Let's begin with a histidine. It sits in a loop of our target, a class II aldolase/adducin family protein from Geminicoccus, and side chains from two helices of a 65-residue minibinder converge on it.

Here is the target: MPAENHKVAQLGEAADVRRHRIELAAALRLAAKFGFNEAIDNHFSFALDDDRFLINGYGKHWSMLTAADVLLIDGDGKVLDGEGVVEATAFHIHRAVHRRYAHARAVMHTHMPYTTAIACCEGGRLLPISQTYCLFHDRIGYDENYNGMGNHAQEGDRIASVMAGRPVALLASHGPIVTGPTIGQAFSWLYYLERAAELQVLAEGRNQKLKLLSDEVVQVTQAAWDGDIGHHDRHFAALMAILDKEQPEYRELR

And the starting binder: MEEEFKEIVRRFDRGEIDEEEFFAALDKLLRKARDSDEAWMLAWWLVFTSKNPRIKRRAVRRYLE

Predicted starting complex, target first:
Amino acid sequence: MPAENHKVAQLGEAADVRRHRIELAAALRLAAKFGFNEAIDNHFSFALDDDRFLINGYGKHWSMLTAADVLLIDGDGKVLDGEGVVEATAFHIHRAVHRRYAHARAVMHTHMPYTTAIACCEGGRLLPISQTYCLFHDRIGYDENYNGMGNHAQEGDRIASVMAGRPVALLASHGPIVTGPTIGQAFSWLYYLERAAELQVLAEGRNQKLKLLSDEVVQVTQAAWDGDIGHHDRHFAALMAILDKEQPEYRELR
Amino acid sequence: MEEEFKEIVRRFDRGEIDEEEFFAALDKLLRKARDSDEAWMLAWWLVFTSKNPRIKRRAVRRYLE
């Protein structure tokens, strides 16, 4: 009886790991589809538990990734399953955020252009000028400091601390970090973040006074976003359906 | 599971149940938050939409740690 229960739990865990590998591969492919990737840089990761993580392997373009390219790693970045390599220094930010915030099960980092353009401005902030902005109101931690490409454990810890428990960070001169409780929610927020940033950059480019929403309108609109709890996972499921039609090989585990 | 969660939150917000009853009902619903994406999403929603810091801290300790 106990041995059978362990076997059933192991099969359920393996299916859970496969599902999340497929979802992370989908998120990476979708990021490439929307132009969020920069070359072969950056990573998306998912915490299976306190000690095991999924992360894309270094070196393959995101438009070509499959679930097989999503590696299972331990907390030190050692590859436990999958073919590929993880550059340990690139992992420091992801590890720090996962360890600091249990609610950050998915961690997504990109150099997507509109969000990053705001981060390249002195005191750059996402501004309350659109309905889409309202999703993010008071939910972004702004890191004002860029300390170079030399990723160290201290830099990851510093960035996680600047987030102050918020689900999104915007790193000066660098790019965003988006977290979520599911891969689908994190990716949907990544999408909407870039969408809100795009609207702002385009609006600012008109050289006209921006129309700011009142605090009351922002809060009512944010509550409307929050009231549809399952929206973001449904958004991601709809996007996966597009991939299933156009690029079904993303699901391949071999 | 979402509809039951919304009902529990609504009853708490209306004062129909107290904080102990609220977390007891949530325990039955979210006990295995780490075991299902829907439970994690609901626990996350509670943490990030609550305006009460004590409720937030208690939810974090109970469902996300």

That histidine is the target's H103. However plausible they look, the structures and binding effects that follow are computed, not measured. Each step mutates the best design so far, which we'll call the template.

## Step 1: D37M, W45F, L64E

In binder helix 3, D37 forms salt bridges with target R19 and R105, and W45 hydrogen-bonds to the target's D226 backbone. In helix 4, L64 rests against target H103. Compared with the template, the D37M, W45F, L64E variant is predicted to bind far worse. No reliable pose emerges, and we cannot single out a culprit.

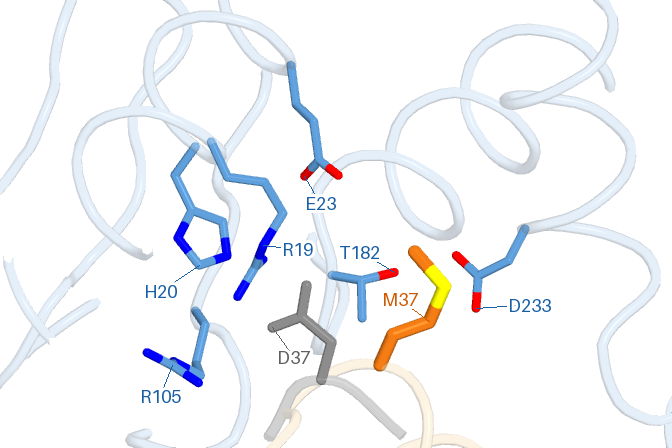
D37M near target R19, H20 and R105, with the old side chain gray, the new one orange and target residues blue. Each close-up shows one of several predicted models, with close polar atoms joined by dashes; the text counts only contacts that most of the models share.

## Step 2: E2K

Consider E2K, which reverses a helix 1 charge that only grazes target I229 and G230. Predicted affinity drops sharply, and the binder's placement becomes uncertain. Such light contacts don't explain this, though repulsion from nearby target R234 might.

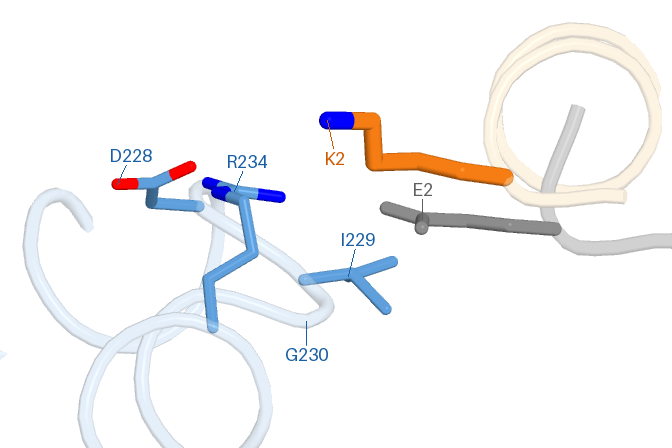
E2K beside target D228, I229, G230 and R234.

## Step 3: E2Y, W40F, F48W

Now E2 changes along with two helix 3 aromatics: W40, lying against target R105, and F48, against target H103 and P167. Swap in E2Y, W40F and F48W, and the binder ends up much weaker in prediction. Without a trustworthy pose, their effects stay entangled.

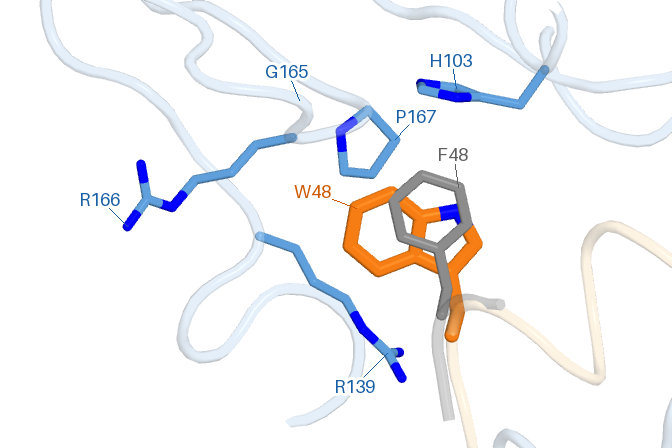
F48W with target H103, R166 and P167.

## Step 4: W44P

Binder W44 nestles among target H103, P167, P181 and W189. Engineered into the template, W44P greatly loosens modelled binding, leaving no convincing complex. Proline removes the large ring and lacks a backbone NH, so it probably disrupts helix 3 as well.

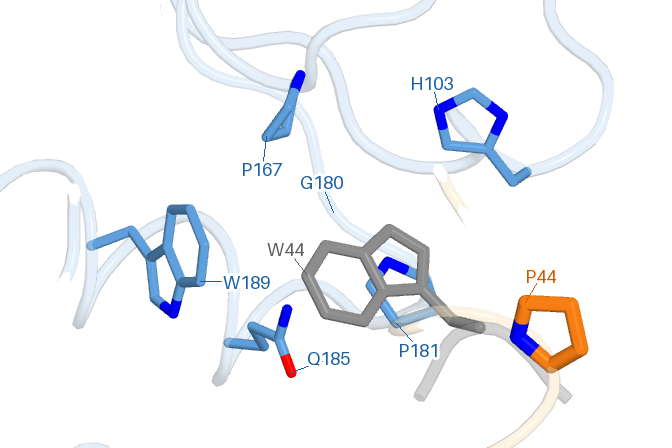
W44P among target H103, P167, P181 and W189.

## Step 5: M41K

Still on the starting design, M41K replaces a helix 3 methionine touching target I229 and G230. This variant's computed affinity is higher. The lysine lies along target T182 and forms a salt bridge with D233, suggesting that a long, positively tipped chain suits this spot. Binder S36 also gains a hydrogen bond to target R105. We carry M41K forward.

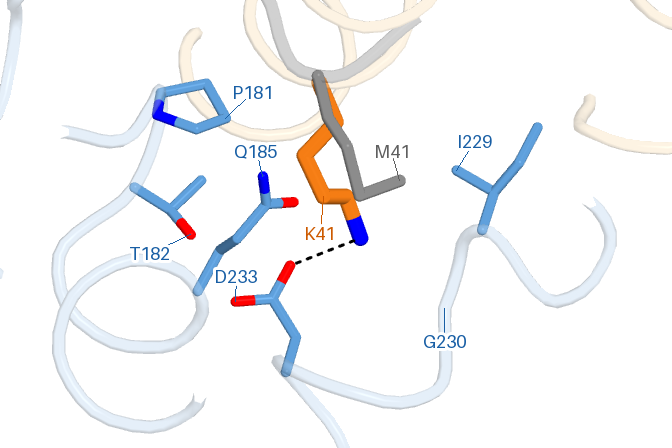
M41K with target T182, I229, G230 and D233.

## Step 6: L64F

In the new template, binder L64 touches target A102 and H103. We set the L64F variant against it, and predicted binding is far better. The ring keeps those neighbours and reaches target V8, plausibly filling a nonpolar patch more completely. Binder R34 and S36 gain backbone hydrogen bonds with target E13, although binder W44 loses its bond to the H103 backbone. L64F joins the template.

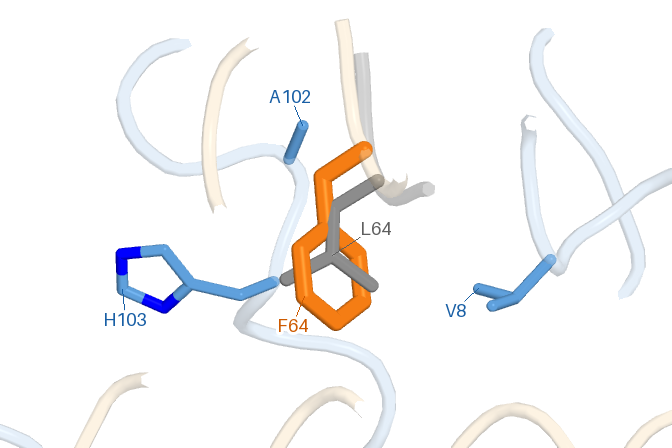
L64F beside target V8, A102 and H103.

## Step 7: F5W, S36N, F64Q

Consider F5W, S36N and F64Q together. F5, in helix 1, leans on target I229; S36, in helix 3, hydrogen-bonds to target E13 and R105; F64 covers the patch we just met. Expected affinity is greatly lowered, with no dependable pose. Losing the ring at 64 is a reasonable suspect, but any of these mutations could contribute.

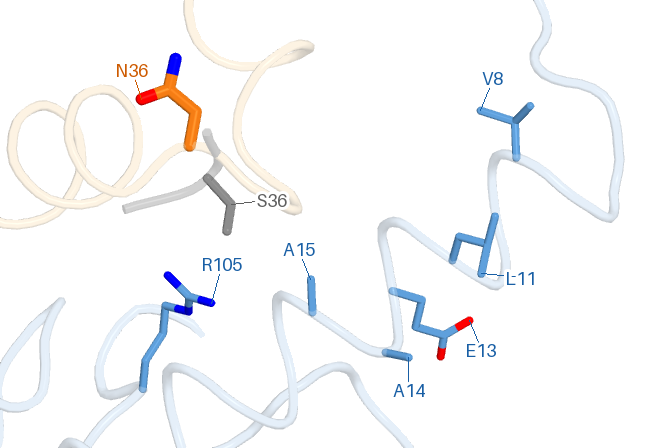
S36N near target E13, A14 and R105.

## Step 8: D37G

Back to binder D37, which pairs with target R19 and R105 and hydrogen-bonds to H20, but also sits near the target's acidic E23. Swap in D37G and we get a far weaker predicted binder that cannot be placed reliably. The salt bridges presumably outweigh any repulsion, and glycine may also destabilize the helix.

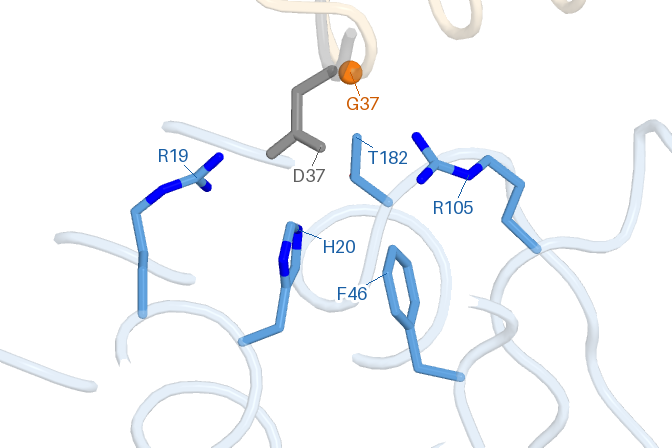
D37G with target R19, H20, R105 and T182.

## Step 9: F64A

F64A removes the binder ring that meets target V8, A102 and H103. Built into the template, it loosens computed binding severely. Alanine retains only H103, the binder shifts, and the backbone bonds to target E13 disappear. Alanine, leucine and phenylalanine together suggest that nonpolar bulk here helps seat the binder.

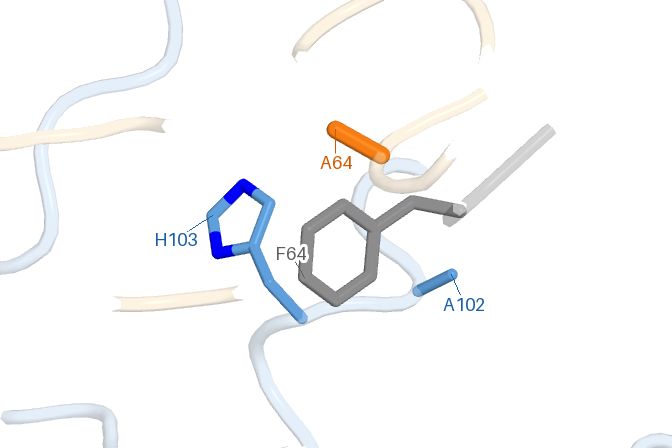
F64A beside target A102 and H103, with the old binder laid onto the new pose.

## Step 10: L42A

L42A shortens a helix 3 leucine resting on target I229. This variant's affinity, as modelled, is much lower than the template's. There is no credible pose to inspect, but alanine is probably too short to cover that hydrophobic side chain.

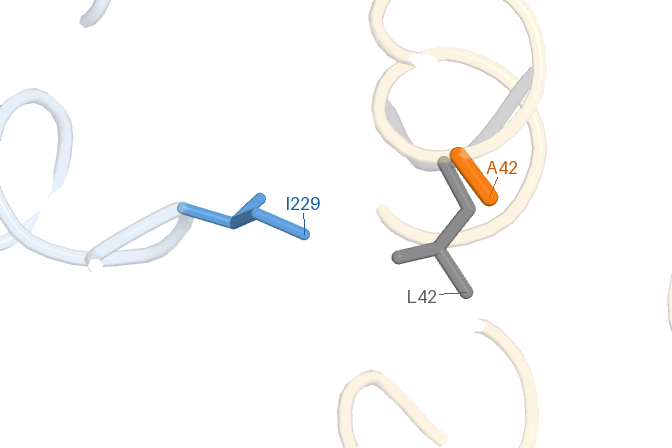
L42A next to target I229.

## Step 11: W44Y

Binder W44 currently contacts target H103, P167, G180, P181 and W189. We weigh W44Y against the template, and its binding is predicted to be worse. Tyrosine adds hydrogen bonding to target T179 but gives up P167 and W189. Broad ring coverage apparently matters more here than the added polar contacts.

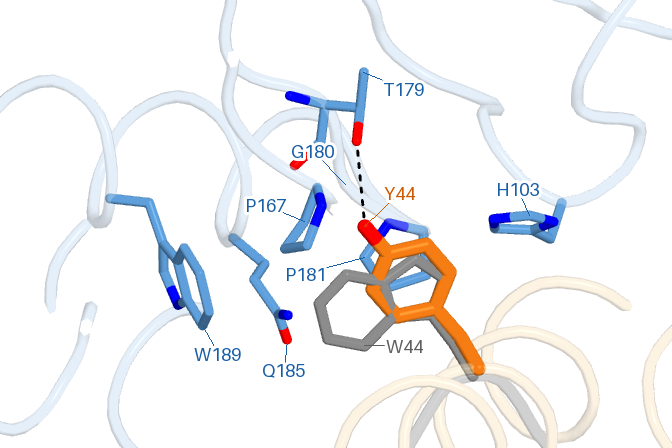
W44Y among target H103, P167, T179, P181 and W189.

## Step 12: F48H

Consider F48H. The binder's phenylalanine lies against target H103, R166 and P167, while its backbone hydrogen-bonds to target R139. Predicted affinity is about unchanged. Histidine loses R166 but bonds to the target's G165 backbone, perhaps an even trade. The template keeps F48.

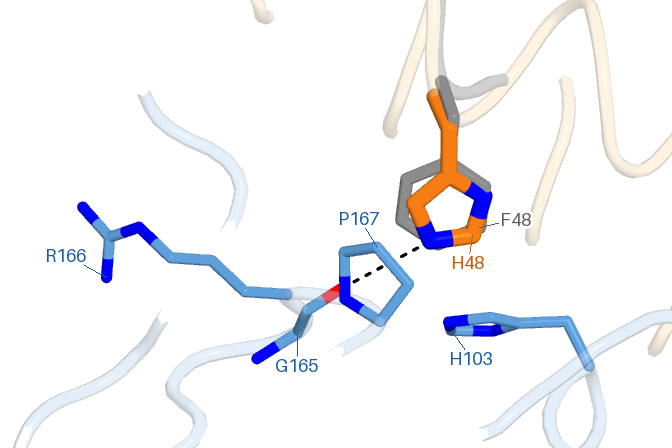
F48H with target H103, G165, R166 and P167.

## Step 13: Y63V

In helix 4, Y63 sits against target H6 and V8 and pairs its backbone with that of V8. Swap in Y63V and the binder is expected to be far weaker. Valine merely brushes H6, and binder contacts with target L11 and E13 are lost too. The tyrosine likely helps hold the target's N-terminal stretch alongside the binder.

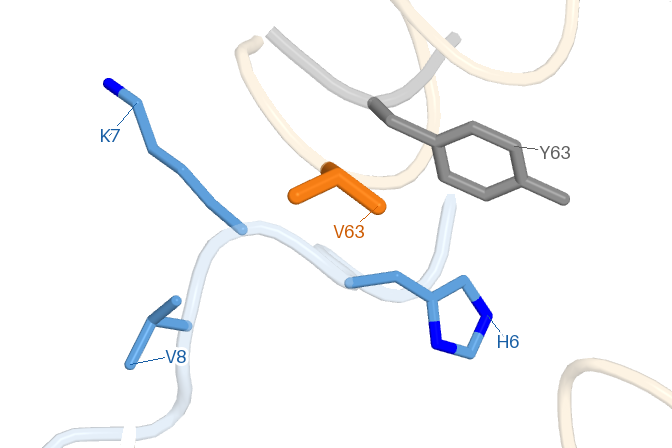
Y63V beside target H6, K7 and V8.

## Step 14: W40I

Binder W40 now spans target V8, A9, H103, R105 and P181. Engineered into the template, W40I strongly loosens predicted binding. Isoleucine keeps all these neighbours except H103, but the binder also loses hydrogen bonds to target R105, R139 and G230. Perhaps a branched side chain seats this helix less well than a flat ring does.

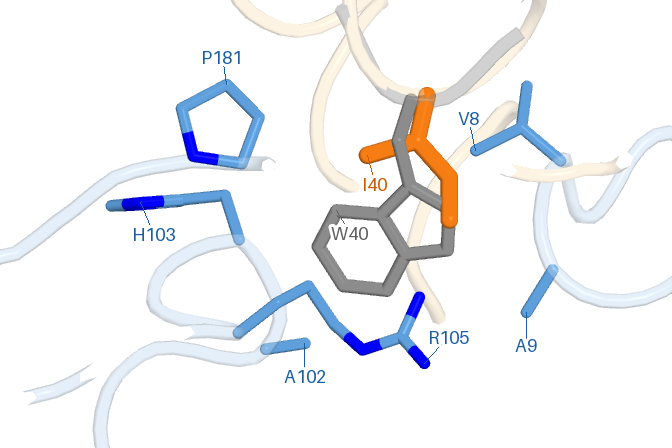
W40I among target V8, A9, H103, R105 and P181.

## Step 15: F22K, A33I, W40Y

W40Y changes that same tryptophan. With it come F22K, at a helix 2 position without lasting target contact, and A33I, at a loop position that skims target G12. The variant's computed affinity is higher, and all three are carried forward.

K22 still makes no lasting contact, and I33 still only skims G12. Binder E2 gains a salt bridge with target R234, while hydrogen bonds to target G227 and G230 go. Y40 has the same neighbours isoleucine had, so losing H103 alone is unlikely to explain step 14. Keeping a ring may matter, but no single mutation can take the credit.

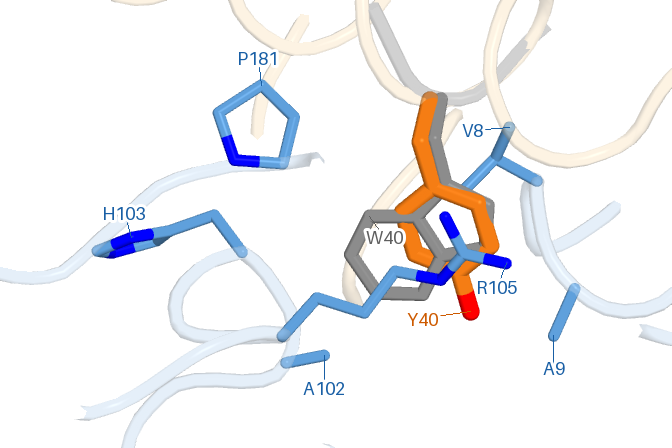
W40Y among target V8, A9, H103, R105 and P181.

## What the target wants

That last template is our best design. It carries F22K, A33I, W40Y, M41K and L64F, and is predicted to bind far better than the start, through a confidently modelled interface.

Here is its sequence: MEEEFKEIVRRFDRGEIDEEEKFAALDKLLRKIRDSDEAYKLAWWLVFTSKNPRIKRRAVRRYFE

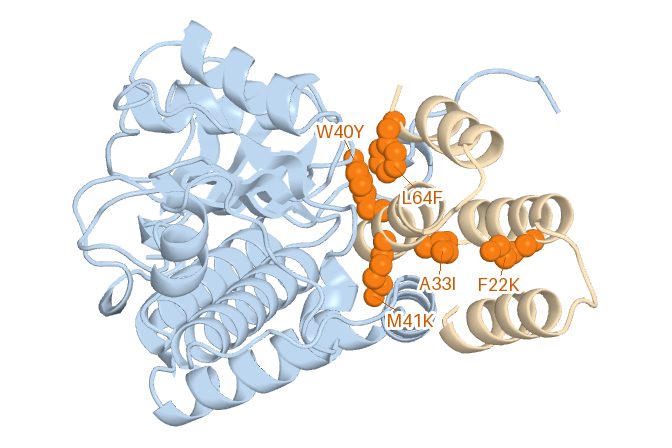
The whole final complex, with the target pale blue, the binder pale orange and side chains that differ from the start as orange spheres.

The predictions favor an interface carried by binder helices 3 and 4. Helix 3 supplies matched charges: aspartate at 37 for target R19 and R105, and lysine at 41 for target D233. It also supplies nonpolar surface, with tryptophan at 44 against target P167, P181 and W189, and leucine at 42 near target I229. Position 40 appears to prefer an aromatic ring, while 48 accepts phenylalanine or histidine. On helix 4, the predictions favor tyrosine at 63, alongside target V8, and phenylalanine at 64, reaching from V8 to the histidine we began with.

They argue against small replacements at binder positions 37, 42, 63 and 64, isoleucine at 40, proline or even tyrosine at 44, and lysine at 2, however peripheral that position looks.